Our target is the quinol monooxygenase YgiN from Bacteroidota.

Target sequence: MHIYLTAFIKAAPGKEAALKDFLLNMVSESKKEAACLRYDLQEEVGQPGSFIFHELWESEEGLTAHNSTPHIKAFAAEAPNLLGAPVQIIKGHLVTK

Starting minibinder: QKFNPFWEEPLREFLRKNPDVAERLRALKGAGLSDEDRLDAAWEIAKEAARDSDFDEINLFPLLVIFIRQQ

In silico complex, binder last:
Amino acid sequence: MHIYLTAFIKAAPGKEAALKDFLLNMVSESKKEAACLRYDLQEEVGQPGSFIFHELWESEEGLTAHNSTPHIKAFAAEAPNLLGAPVQIIKGHLVTK
Amino acid sequence: QKFNPFWEEPLREFLRKNPDVAERLRALKGAGLSDEDRLDAAWEIAKEAARDSDFDEINLFPLLVIFIRQQ
């Protein structure tokens, strides 16, 4: 069953550009994962440094594997320096056709 | 190592609520591991702790990184 994931990631003050660059590399690496069906990064209008991921994963197993990749571990290790809030994650299943 | 100050209260709360995890992390520092190996072990601890709570490991692991690097 496909997993839809929305994540909200907010930069610490002064870390907006550094976080954006980091997330863009993470997009590039995540799209190489076979289970990754969508990995779109948006920046909230009028809120520099407030980012939104829209992700689609082939399965829960694929998402679990993603969370142990070097690029996700690197992000999690840099989060204390780059983030101004915890990551908010919402997982869903499609209810429309 | 520097980190955004907003993490201070979440770290303090986590350690207060999870003294067993704090003990495991302190023992990990004393094991003579490389920084990479300590982070890998901390990642496994985060996964275990996440199973027993509402935390996702992606939010828990940064707290463990701060703790290990402050020790």

Every structure and every change in binding here comes from a computer prediction and its scoring of the interface, with nothing measured at the bench.

Round one makes two swaps in the binder, W7A and W43F. Trp7, in the first helix, rests on the target's Ala79 and Pro80 and hydrogen-bonds to the Pro80 backbone. Trp43, in the third helix, lies against the target's Asn67 and Lys73. The pair is predicted to diminish binding, so the starting design remains the incumbent, our best so far. The variant cannot be placed reliably on the target, leaving no contacts to interpret.

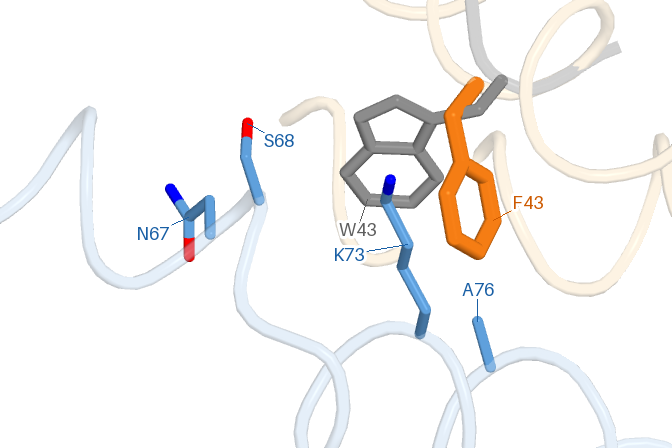
W43F is shown with the old side chain in gray, the new one in orange, and the target's Asn67, Ser68, Lys73 and Ala76 in blue. Only one of the repeated predictions is pictured each time, with dashes for its possible hydrogen bonds; the text counts only contacts that most of the models share.

Round two tries W43F alone, replacing the same tryptophan beside the target's Asn67 and Lys73. By the score it is about even, and the incumbent stays. Phe43 keeps both neighbors and adds Ser68, to which the binder's Lys47 now hydrogen-bonds, while Trp7 loses its hydrogen bond. A smaller aromatic ring apparently serves here, which points to W7A as the likelier problem in round one.

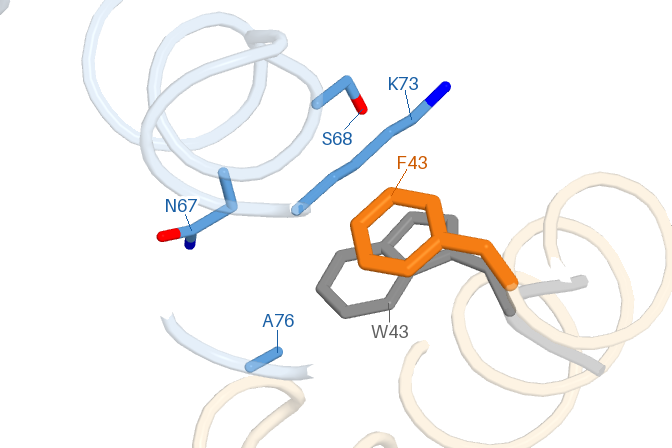
W43F appears beside the target's Asn67, Ser68, Lys73 and Ala76.

In round three we have K2N and F55I, both in binder loops. Lys2 only grazes the target's Asn81, and Phe55 has no consistent partner on the target. This design outperforms the incumbent in silico, and both swaps carry forward. Asn2 brushes Pro80 and Asn81, Ile55 still makes no lasting contact, and the binder's Trp43 picks up the target's Ala76. These small shifts hardly explain the gain, and we cannot credit either swap alone.

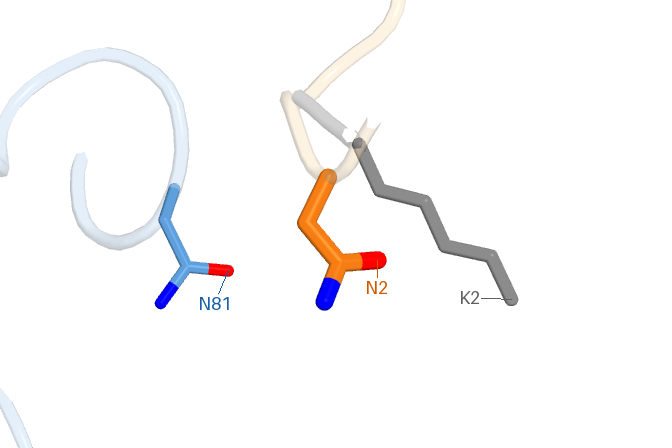
K2N is drawn with the target's Asn81.

Round four is W7F. In the incumbent, Trp7 covers the target's Ala79, Pro80 and Leu83 and hydrogen-bonds to the Pro80 backbone. Predicted binding is essentially unchanged, and the swap is not kept. Phe7 holds on to Pro80 and Leu83 but cannot donate a hydrogen bond, while the binder's Asn4 rearranges its bonding to the target backbone. An aromatic ring on this nonpolar patch seems to matter more than the tryptophan's hydrogen bond.

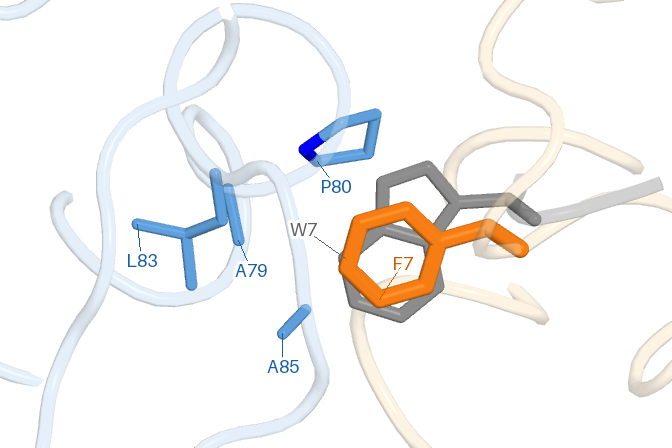
W7F is shown against the target's Ala79, Pro80, Leu83 and Ala85.

Round five combines N4F and K47S. The binder's Asn4, in the opening loop, touches the target's Ala12 and shares a backbone-to-backbone hydrogen bond with Pro80, while Lys47 skims the target's Ser68. The modelled interaction gets weaker. Phe4 contacts Ala12 and Asn81 without that backbone bond, Ser47 falls out of contact, and the binder's Trp7 loses Leu83. A bulky ring may displace the loop, though the lysine's removal could also contribute.

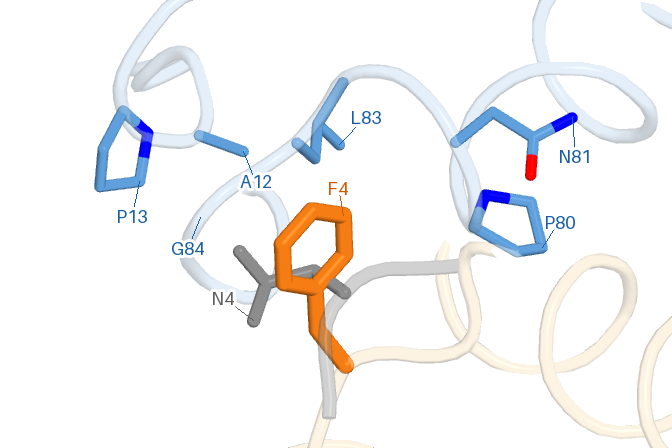
N4F appears among the target's Ala12, Pro80, Asn81 and Leu83.

Round six takes us to the binder's fourth helix with F61M and V65G. Phe61 sits on the target's Ala76 and Ala77, and Val65 lightly touches Ala77. The result is far inferior by the score, and no dependable bound arrangement emerges. Small alanines leave room for a broad ring to lie close to the target helix, a fit methionine may not reproduce. Glycine also tends to destabilize helices, so either swap could be responsible.

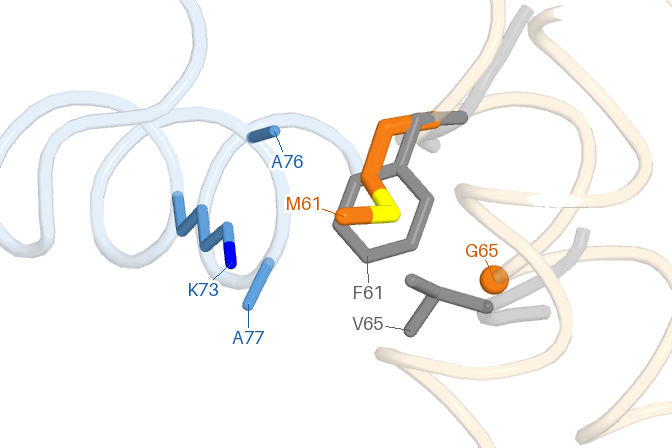
F61M and V65G are drawn with the target's Lys73, Ala76 and Ala77.

Round seven puts F61G and V65F at the same sites, where Phe61 covers the target's two alanines and Val65 skirts Ala77. This is expected to hurt binding greatly. Once more the binder's placement is too uncertain to read. A ring one helical turn along does not rescue the design, perhaps because it crowds the target or because glycine leaves a gap and a looser helix.

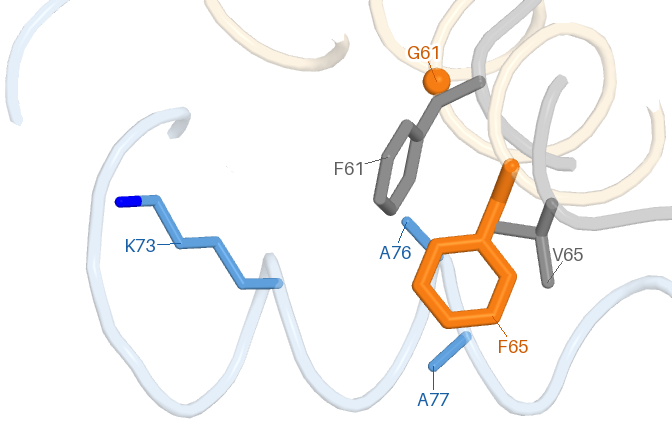
F61G and V65F appear opposite the target's Lys73, Ala76 and Ala77.

For round eight the swap is W43Y, at a tryptophan that now leans on the target's Lys73 and Ala76. The variant underperforms in silico. Tyr43 contacts Ser68 and Lys73 and hydrogen-bonds to the Asn67 backbone, while the binder's Phe61 loses Ala77. Since phenylalanine was tolerated earlier, the hydroxyl may be the difficulty: a new hydrogen bond need not repay the cost of taking a polar group out of water.

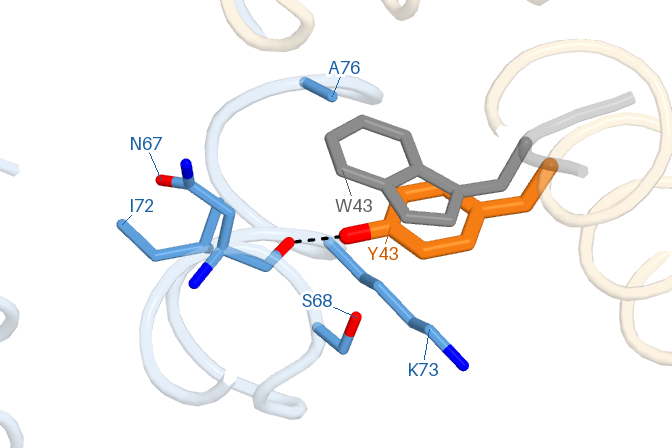
W43Y is shown with the target's Asn67, Ser68, Lys73 and Ala76.

Round nine is E57L. Glu57, at the start of the binder's fourth helix, has only a glancing contact with the target's Asn67. The swap is predicted to boost binding substantially, and it joins K2N and F55I in the new incumbent. Leu57 itself still only grazes Asn67. Elsewhere, the binder's Trp43 trades Ala76 for Ser68, and its Asp56 reaches the target's Ile89. Direct contact does not explain so large a gain; leucine may help organize the binding face, or relieve a poorly placed charge.

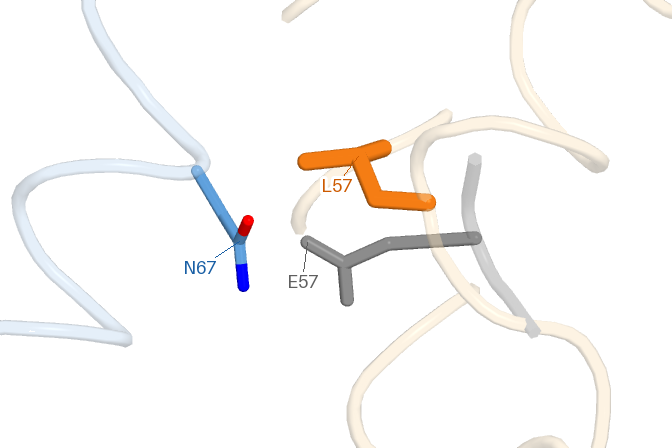
E57L is drawn next to the target's Asn67.

Round ten tries F61R, replacing the ring that lies over the target's Ala76 and Ala77. The modelled interaction gets much weaker. Arg61 touches Ala76 and Lys73, bringing its positive charge close to the lysine's, and the binder's Asn4 loses its backbone bond to Pro80. Repulsion, together with the loss of a flat nonpolar surface, is the likely reason.

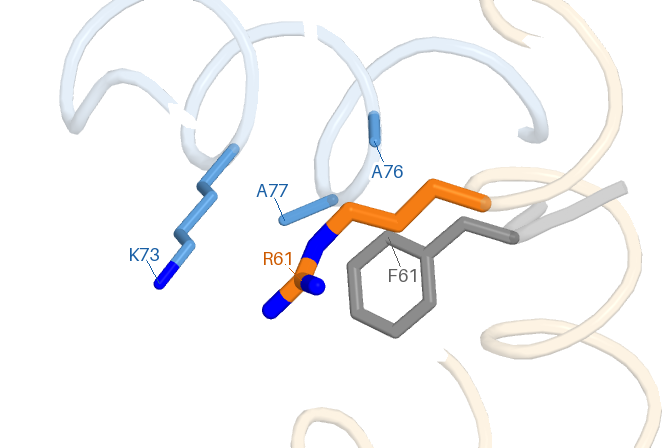
F61R appears with the target's Lys73, Ala76 and Ala77.

Round eleven pairs F14Y with P62I. Phe14, in the binder's first helix, has no regular contact with the target, whereas Pro62, in the fourth, nestles against the target's Ala76, Ala79 and Pro80. The design underperforms badly in silico. Tyr14 stays off the interface and Ile62 keeps all three neighbors, but the binder's Trp7 loses Ala79, Asp56 loses Ile89 and Ile58 loses Phe75. The branched isoleucine may wedge the surfaces apart, although an effect of Tyr14 on the fold is also possible.

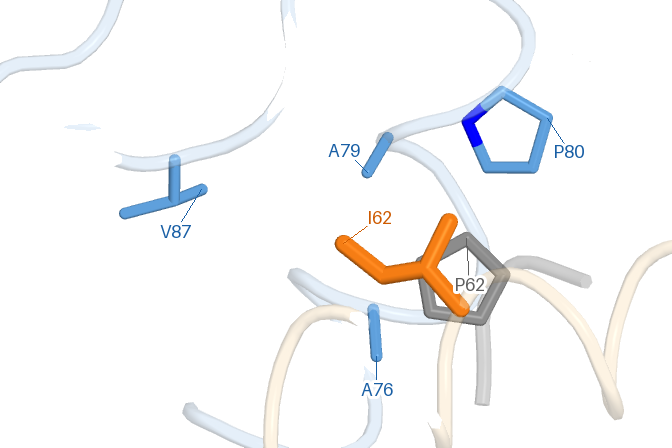
P62I is shown against the target's Ala76, Ala79, Pro80 and Val87.

In round twelve the swaps are N4T and I58L. The binder's Asn4 makes its backbone bond to the target's Pro80, and Ile58, in the fourth helix, fits against the target's Phe75 and Val87. Together they are expected to hurt binding. Thr4 preserves the bond, touches Ala12 and adds a hydrogen bond to the Leu83 backbone. Leu58 exchanges both of its partners for Ile89, making it the more natural suspect, though this round cannot separate the two.

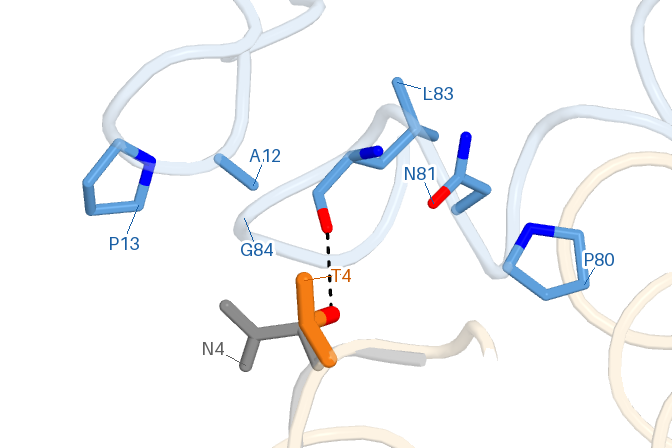
N4T is drawn with the target's Ala12, Pro80, Asn81 and Leu83.

Round thirteen combines I58L and P62I, changing the residue on the target's Phe75 and Val87 and the one on its Ala76, Ala79 and Pro80. The combination is predicted to diminish binding sharply. Both new side chains keep those partners, and Leu58 adds Ile89. However, the binder's Trp7 loses Ala79 and Pro80, and Phe61 loses Ala77. Reshaping this helix face seems to disturb the packing around it.

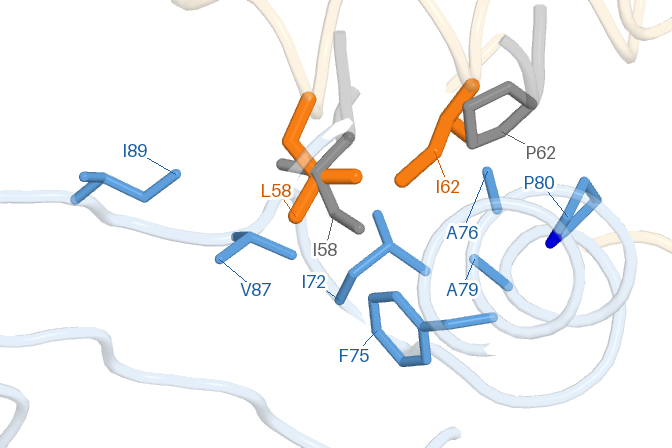
I58L and P62I appear with the target's Phe75, Ala76, Ala79, Pro80, Val87 and Ile89.

Round fourteen isolates I58L, at the isoleucine touching the target's Phe75 and Val87. It is inferior to the incumbent by the score. Leu58 contacts Ile89 instead, as in round twelve. The two amino acids are equally large but branch differently, so shape probably matters here. This swap could account for round twelve's decline, and the steeper fall in round thirteen suggests an added cost from P62I.

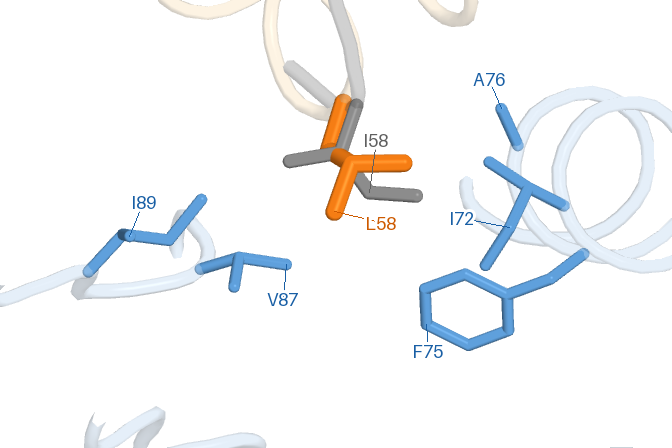
I58L is shown near the target's Phe75, Val87 and Ile89.

Round fifteen is L57Q, at the binder leucine that just brushes the target's Asn67. Here the modelled interaction becomes far weaker. Gln57 has no persistent target contact, the binder's Asp40 loses its salt bridge to Lys73, and Trp43 returns from Ser68 to Ala76. Glutamine is uncharged, so removing a charge seems insufficient to explain round nine. Leucine's nonpolar character is the better guess, perhaps acting through its neighbors in the binder.

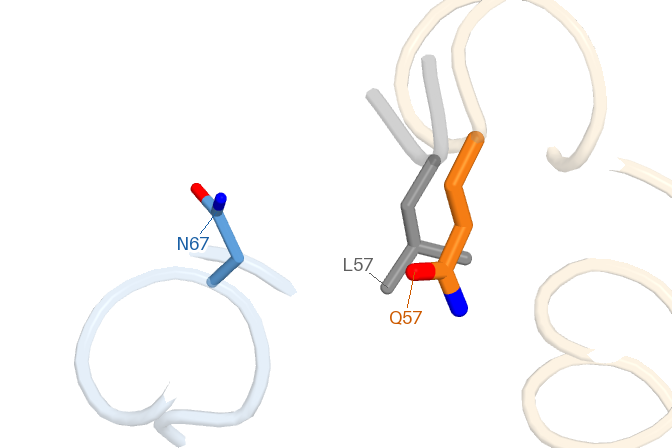
L57Q is drawn beside the target's Asn67.

Round sixteen brings W43H, where the tryptophan now rests on the target's Ser68 and Lys73. The swap is expected to hurt binding. His43 retains both and hydrogen-bonds to the Asn67 backbone, but the binder's Phe61 loses Ala77 and Val65 loses Pro80. As with tyrosine, a more polar ring gains a hydrogen bond in a design that fares worse, suggesting that this site prefers a largely nonpolar aromatic face.

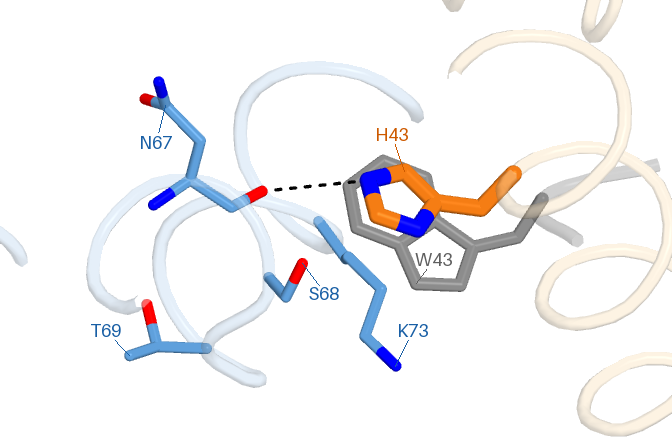
W43H appears with the target's Asn67, Ser68, Thr69 and Lys73.

Round seventeen joins P10V to W43F. Pro10, in the binder's first helix, makes no sustained target contact, and Trp43 lies on the target's Ser68 and Lys73. This variant is markedly inferior by the score. Phe43 keeps both contacts and Val10 makes none, but the binder's Asn4 loses its Pro80 bond and Phe6 loses Leu83 and Gly84. Proline may set the shape of this end of the binder. Still, W43F was neutral only in an earlier design, so we cannot pin the loss on P10V.

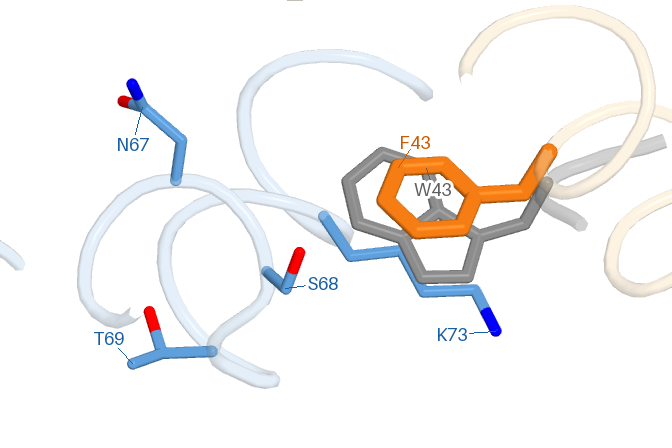
W43F is shown with the target's Asn67, Ser68, Thr69 and Lys73.

Round eighteen makes N4T and P62I. The binder's Asn4 is bonded to the target's Pro80 backbone, and Pro62 sits against Ala76, Ala79 and Pro80. The pair underperforms in silico. Thr4 keeps its bond and adds one to the Leu83 backbone, and Ile62 retains its neighbors, yet the binder's Trp7 loses Ala79 and Ile58 loses Val87. Trp7 gives up Ala79 in every design containing Ile62, which fits the idea of crowding, although P62I is never tested alone.

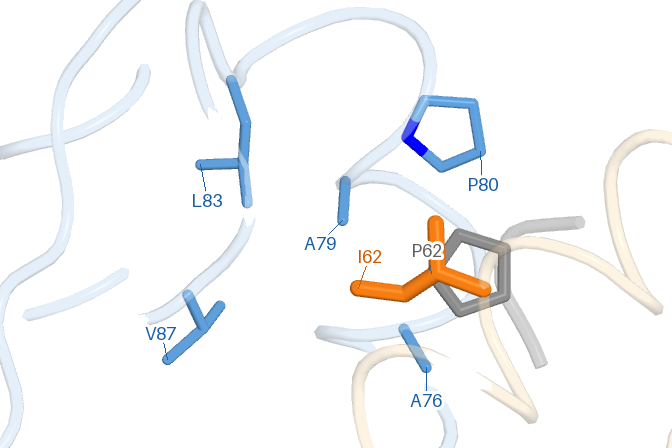
P62I is drawn with the target's Ala76, Ala79, Pro80, Leu83 and Val87.

The best design overall is therefore the one from round nine, carrying K2N, F55I and E57L. It is far superior to the start by the score, and its interface is predicted with confidence.

Final sequence: QNFNPFWEEPLREFLRKNPDVAERLRALKGAGLSDEDRLDAAWEIAKEAARDSDIDLINLFPLLVIFIRQQ

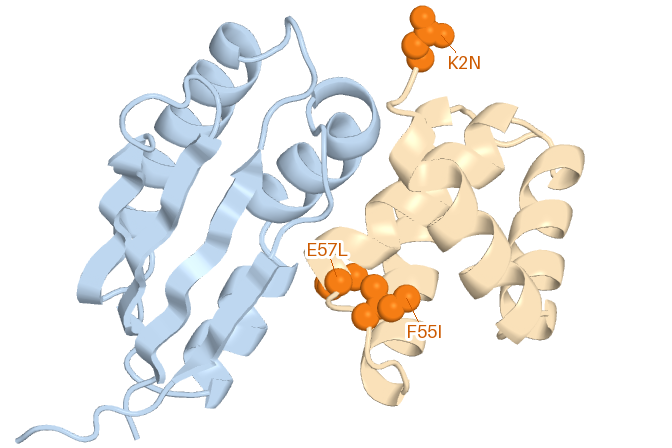
The final complex shows the target in pale blue, the binder in pale orange, and the side chains that differ from the start as orange spheres.

So what does this target want? The predictions favor a closely fitted, mostly nonpolar face over its stretch from Phe75 to Ile89. The binder's fourth helix supplies much of it: isoleucine at 58 against Phe75 and Val87, an aromatic ring at 61 over Ala76 and Ala77, and compact proline at 62 beside Ala79 and Pro80, with Val65 and Ile66 alongside. The first helix adds Phe6 along the target's Leu83 to Pro86, and an aromatic residue at 7, where tryptophan and phenylalanine score alike.

Binder position 43, beside the target's Ser68 and Lys73, favors tryptophan, with phenylalanine tolerated in the starting design. Position 57 strongly favors leucine over glutamate or glutamine, despite scarcely meeting the target. The best model also retains polar anchors from binder to target: Asn4 to the Pro80 backbone, Asn59 to the Val87 backbone, and Asp40 to Lys73.

The predictions argue against a positive charge at binder position 61, tyrosine or histidine at 43, and leucine at 58. Less certainly, because these swaps come in pairs, they discourage alanine at 7, extra bulk at 4 or 62, glycine in the fourth helix, and replacing Pro10. Throughout, they tend to favor preserving the nonpolar fit over adding hydrogen bonds.